Shaping a nanobody against a bacterial BadM/Rrf2 family transcriptional regulator

The target, a BadM/Rrf2 family regulator: MFISTRGRYALRVMIDLAETSNGEYVPMKTIAERQDISLKYLERILPILKKNGLVEGIQGKGGGYRLCRAPEKYPVGEILRLTEGDLAPVACLECGAAPCDRRNECRTIGMWEKLDSLINDYFDGVTIADLMKK

The starting nanobody: QVQLVESGGGLVQPGGSLRLSCAASGSISGFLTVGWYRQAPGEQRESVASMYKNGRTNYADSVKGRFTISRDNAKNTVALQMNSLKPEDTAVYYCHAIVQVDGEANAYWGQGTQVTVSS

The site combined helices and loops. In the binder's CDR1, L32 and T33 lay against target R81. CDR2 faced an acidic stretch that included target D86, D121 and D124, while I98 in CDR3 rested on target E78, R81 and L82. Numbering runs sequentially along each chain, not by an antibody scheme.

All structures and binding outcomes here were computed, and none was measured. Each round made swaps in the best binder so far, called the reference.

Round 1 tried L32F in CDR1, where leucine lay against target R81, D86 and C95. The binder ended up with far worse predicted binding, and no reliable pose emerged. The rigid ring may have fitted poorly into the leucine's space.

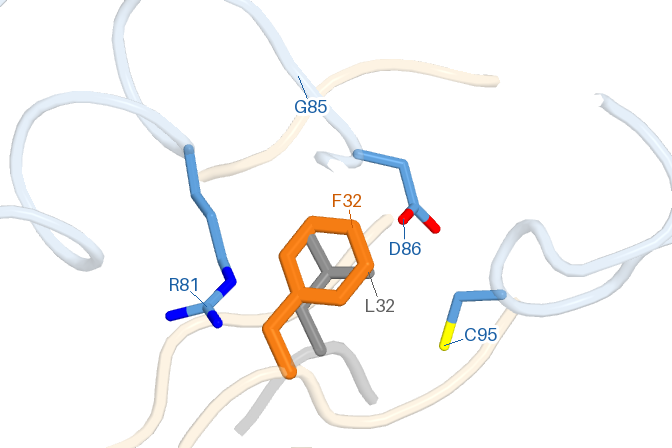
L32F beside target R81, G85, D86 and C95, with the old side chain gray, the new one orange and target residues blue. Each close-up shows one of several predicted models, with close polar atoms joined by dashes; the text follows the consensus of the predictions, so the two can differ.

Round 2 combined L32M with N106D and A107S in CDR3. N106 had grazed target K51, N52 and L82, while A107 touched target L82 and made a backbone hydrogen bond to target N52. Modelled binding got far worse. Methionine kept the leucine's partners, D106 paired with target K51, and S107 kept the backbone bond, so the contacts did not explain the loss.

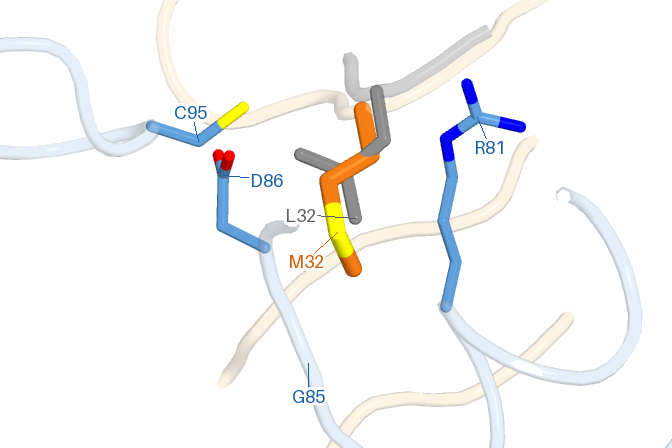
L32M among target R81, G85, D86 and C95.

Round 3 brought S29Y, Y52W and A105K, one in each CDR. Y52 had leaned on target D124, S29 had brushed target C95 and G96, and A105 had skimmed target R81, L82 and G85. These swaps made for a far worse binder in the prediction. No dependable pose was found, and any of the three larger side chains could have caused crowding.

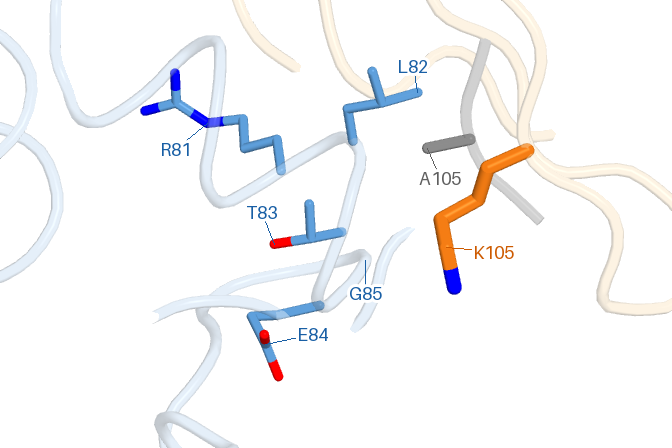
A105K beside target residues R81 through G85.

Round 4 tested Q100K in CDR3, where glutamine hydrogen-bonded to the backbone of target D86. The binder was predicted to end up binding worse. Lysine found no lasting partner, and binder L32 and Y52 lost touch with target C95 and D124, respectively. The amide probably helped seat the loop in a way lysine could not.

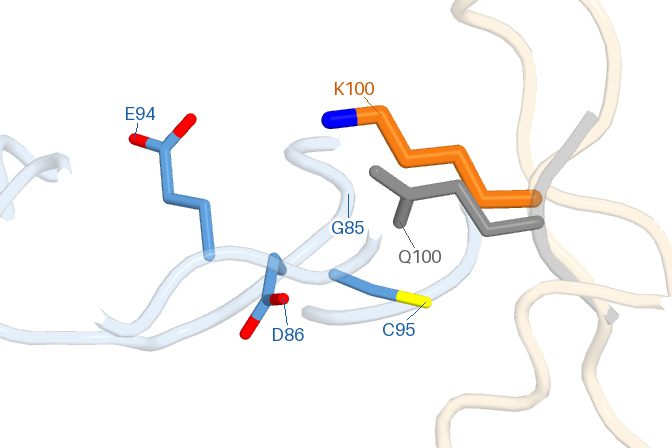
Q100K near target G85, D86, E94 and C95.

Round 5 changed CDR2 with Y52H, K53F and N54V. Beside Y52 and its contact with target D124, K53 had formed salt bridges with target D86 and D116 and bonded to the target L93 backbone, and N54 had bonded to target S117. Computed binding got worse. H52 hydrogen-bonded to target N120, F53 lay on target C95, and V54 hardly reached target D116. Trading polar links for hydrophobic groups likely suited this acidic surface poorly, though no swap was isolated.

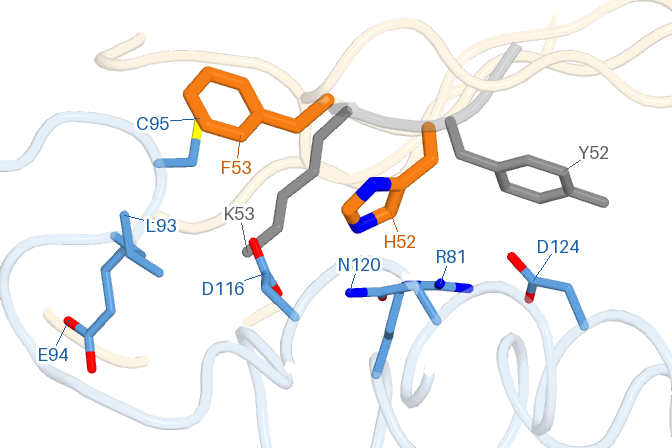
K53F and Y52H with target R81, L93, C95, D116, N120 and D124.

Round 6 introduced L32F, R56Y and A105F. L32 and A105 had both been near target R81, and R56 in CDR2 had formed a salt bridge with target D121. The trio made for far weaker predicted binding, with no trustworthy pose. L32F had done as much alone, so little could be learned about the other two.

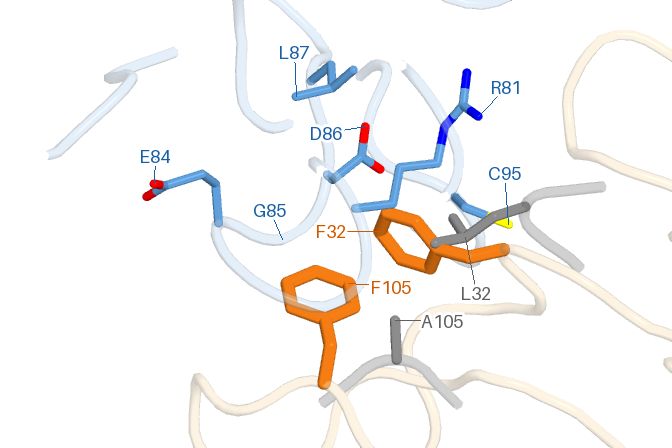
L32F and A105F around target R81, G85, D86 and C95.

Round 7 took N106D by itself, replacing an asparagine in light contact with target K51, N52 and L82. The binder ended up far worse in the model. Aspartate held no stable contact, binder L32 and T33 left target R81, and binder R56 lost its bridge to target D121. The added charge seemed to shift the whole pose, and it could have accounted for round 2.

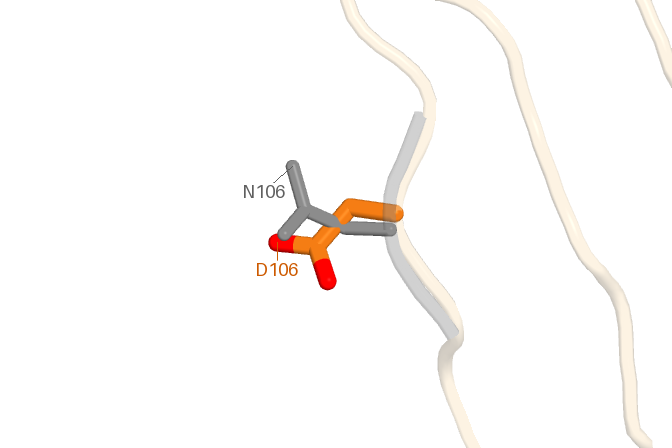
N106D, with the old binder laid onto the new pose and no target residue near enough to draw.

Round 8 made the swap Y52R in CDR2, where tyrosine rested against target D124. Predicted binding got better, and this design became the reference. Arginine formed salt bridges with target D121 and D124, lay against target N120 and bonded to its backbone. Elsewhere, binder E104 paired with target K51, while binder K53 lost its bridge to target D116. Reaching both aspartates apparently outweighed repulsion from nearby target R81.

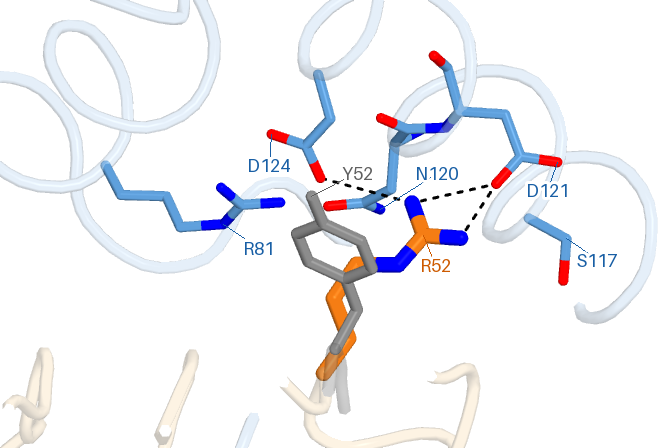
Y52R among target R81, S117, N120, D121 and D124.

Round 9 combined S29L, R52N and, in CDR3, H96L. R52 had held target D121 and D124, whereas S29 and H96 only brushed target C95 and E78, respectively. The set made for a far worse modelled binder. The binder's N52 still hydrogen-bonded to both aspartates, and the leucines made little or no contact. Neutral bonds may have been a poor substitute for salt bridges, but the three swaps could not be separated here.

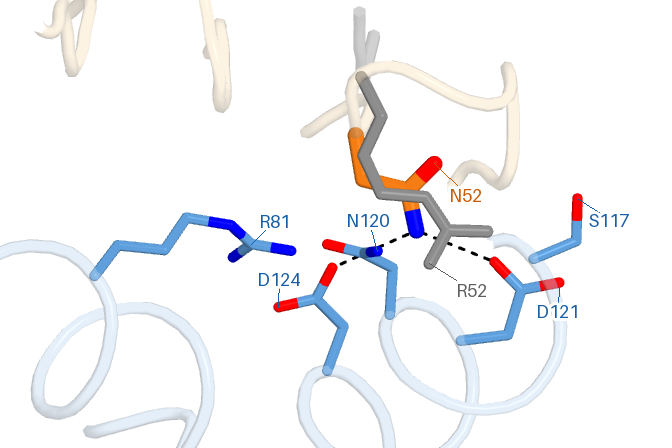
R52N facing target R81, N120, D121 and D124.

Round 10 joined I28T and F31I in CDR1 with N54D in CDR2. I28 had no regular partner, F31 grazed target C95, and N54 bonded to target S117. The binder ended up with better predicted binding, and all three swaps entered the reference alongside Y52R. Neither T28 nor D54 held the target, and I31 still only grazed it, although framework Y37 gained a hydrogen bond to target E78. The benefit may have been indirect, through loop shape, and no single swap could be credited.

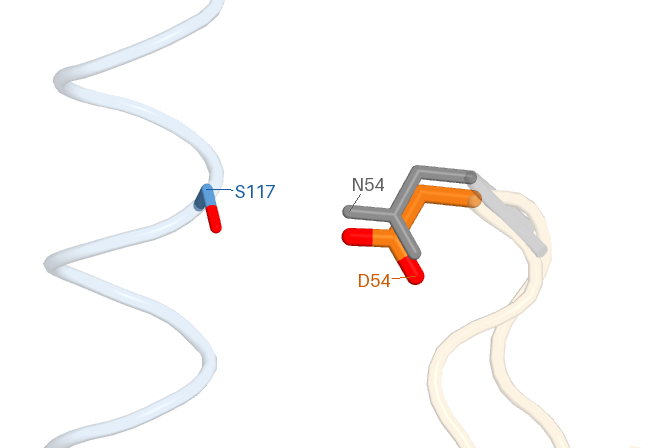
N54D near target S117.

Round 11 tried S29D in CDR1, where serine just reached target C95. Computed binding stayed about where it was, and the swap was not kept. Aspartate made the same faint contact, suggesting that this spot on the rim could tolerate a negative charge.

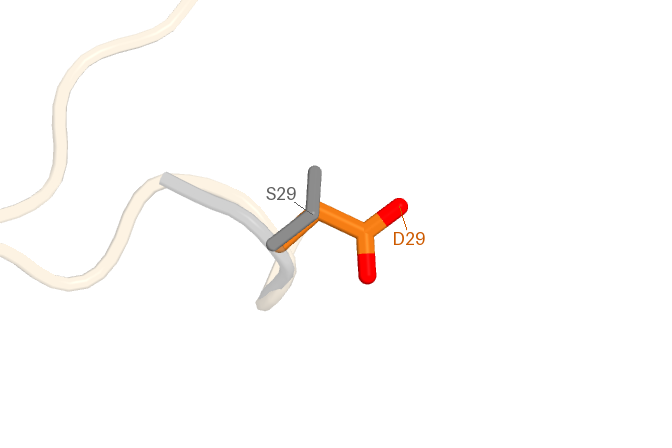
S29D, with no target residue close enough to be shown.

Round 12 tested D54I, replacing a CDR2 aspartate that had no persistent target contact. It made for a worse binder in the prediction. Isoleucine only skimmed target D116 and S117. A branched hydrophobic group may have suited this polar edge or the loop's shape poorly, which would also fit the valine of round 5.

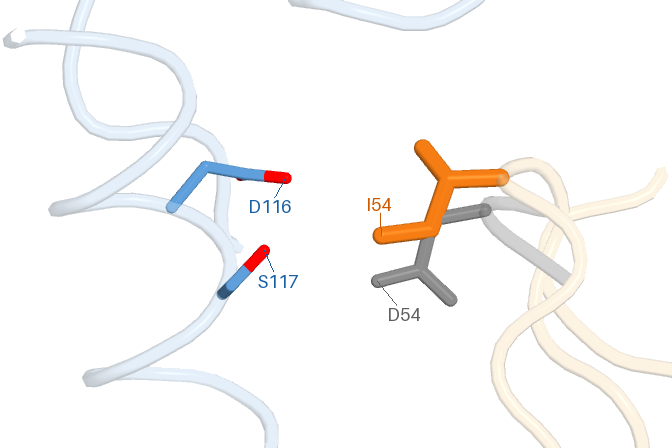
D54I beside target D116 and S117.

Round 13 restored the original tyrosine with R52Y, removing the arginine that bridged target D121 and D124. Modelled binding got far worse. Tyrosine lay against target R81 and D124 and hydrogen-bonded to the latter. This single swap suggested that ring packing and a neutral bond could not replace the charge pairing.

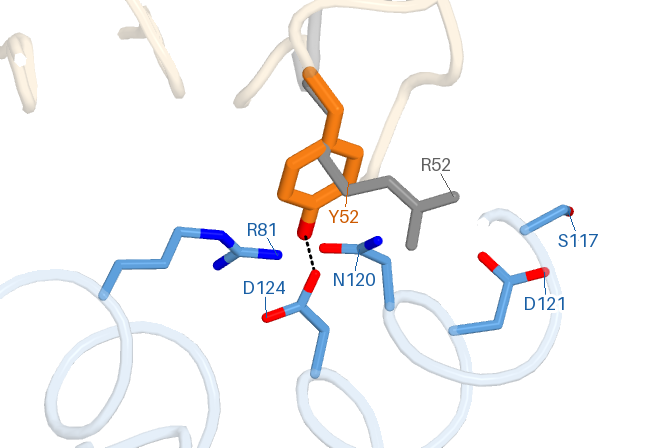
R52Y among target R81, N120, D121 and D124.

Round 14 combined T33R, R52Y and N106D. T33 in CDR1 had touched target R81, R52 had held the target's aspartate pair, and N106 by now hydrogen-bonded to target K51. The binder ended up far worse in the computation, without a credible pose. R52Y and N106D had each been costly alone, so the effect of T33R remained unknown.

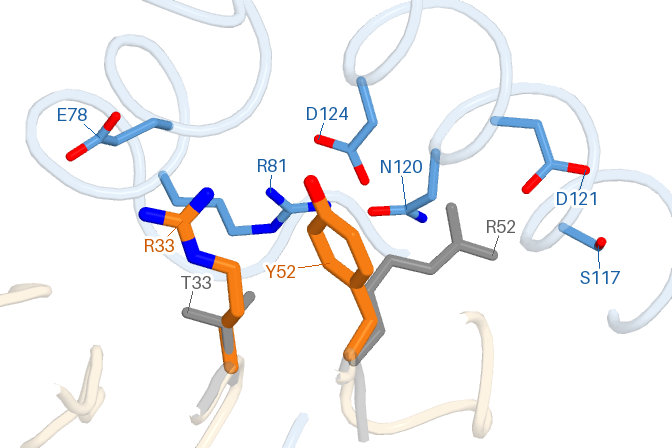
R52Y and T33R laid onto the earlier design's pose, near target E78, R81, D121 and D124.

Round 15 tried A107G in CDR3, where alanine sat against target N52 and bonded to it through the backbone. Predicted binding got worse. Glycine kept the bond but lost the packing, and the salt bridge from binder E104 to target K51 disappeared. The methyl group probably supplied both a small contact and some loop stiffness.

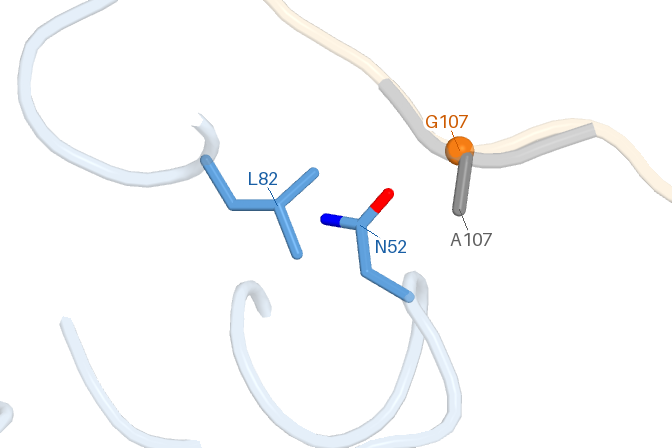
A107G next to target N52 and L82.

Round 16 brought S29N, R52L and A107Q. S29 had brushed target C95, R52 had paired with target D121 and D124, and A107 had met target N52. Together they made for far weaker expected binding. N29 stayed peripheral and Q107 added contacts with target N52 and L82, but L52 merely rested on target N120. The missing salt bridges were the likeliest cause, though the other swaps may have contributed.

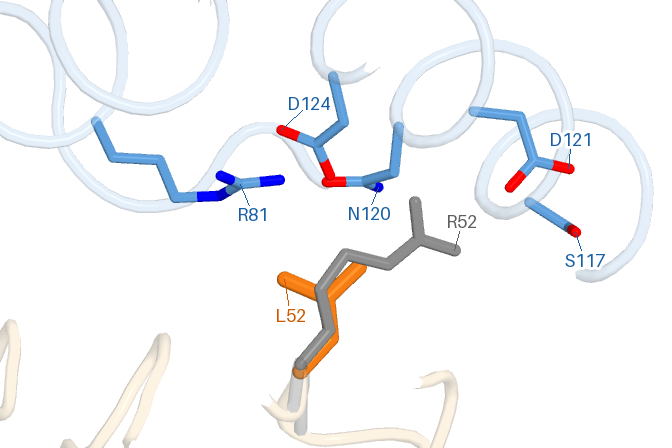
R52L facing target R81, N120, D121 and D124.

Round 17 isolated R52N, again replacing the partner of target D121 and D124. The binder was predicted to end up binding far worse. Asparagine scarcely reached target R81, N120 and D121. It seemed to lack both the length and the charge for this position, and it could have explained round 9 alone.

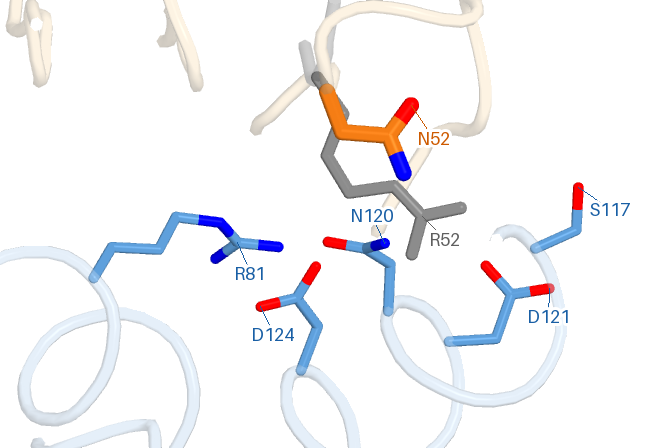
R52N with target R81, S117, N120, D121 and D124.

Round 18 tested A105E in CDR3, where alanine lightly touched target N52, R81, L82 and G85. Modelled binding got far worse, and no convincing pose remained. Space there was probably tight, since the designs carrying lysine or phenylalanine at this position, among other swaps, had also lacked a pose.

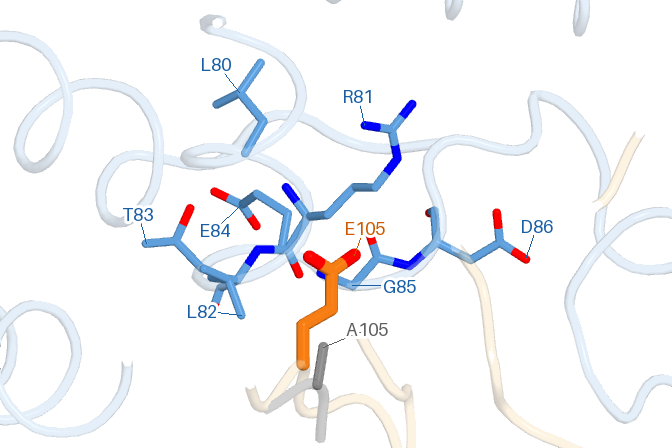
A105E laid onto the earlier design's pose, beside target residues L80 through D86.

The best design overall came from round 10 and carried I28T, F31I, Y52R and N54D. It was predicted to bind far better than the start, with a confidently modelled interface.

Its sequence: QVQLVESGGGLVQPGGSLRLSCAASGSTSGILTVGWYRQAPGEQRESVASMRKDGRTNYADSVKGRFTISRDNAKNTVALQMNSLKPEDTAVYYCHAIVQVDGEANAYWGQGTQVTVSS

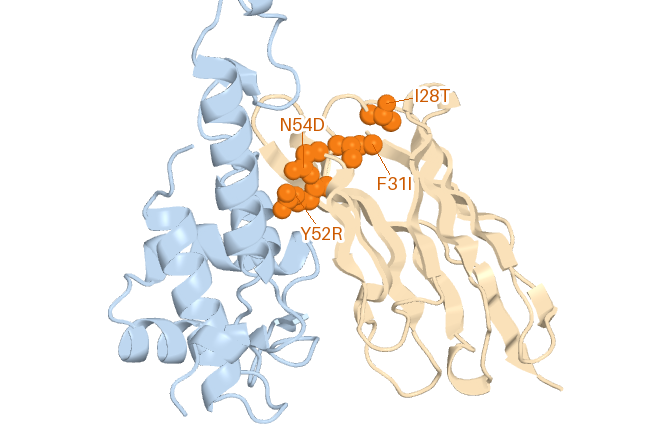
The final complex, with the target pale blue, the binder pale orange and the side chains changed by I28T, F31I, Y52R and N54D as orange spheres.

Above all, the predictions favored long, positive side chains in CDR2 facing the target's acids. Binder R52 paired with target D121 and D124, binder K53 with target D86, and binder R56 with target D121. Beside them, the binder's moderately sized L32, T33 and I98 covered the patch around target R81 and L82.

Polar links completed the modelled interface. Binder Q100 held the target D86 backbone, binder E104 and N106 met target K51, and binder A107 met target N52. The binder's framework took part too, with Y37 bonding to target E78 and Q44 to the backbone of target C68 and A70.

Within the binder, the predictions favored alanine at 105 and 107, and aspartate over isoleucine at 54. They disfavored the neutral residues tried at 52, phenylalanine at 32, lysine at 100, larger groups at 105, aspartate at 106 and glycine at 107. Light contact did not mean that a position was free to change: 29 accepted an acid, whereas 105 and 106 did not.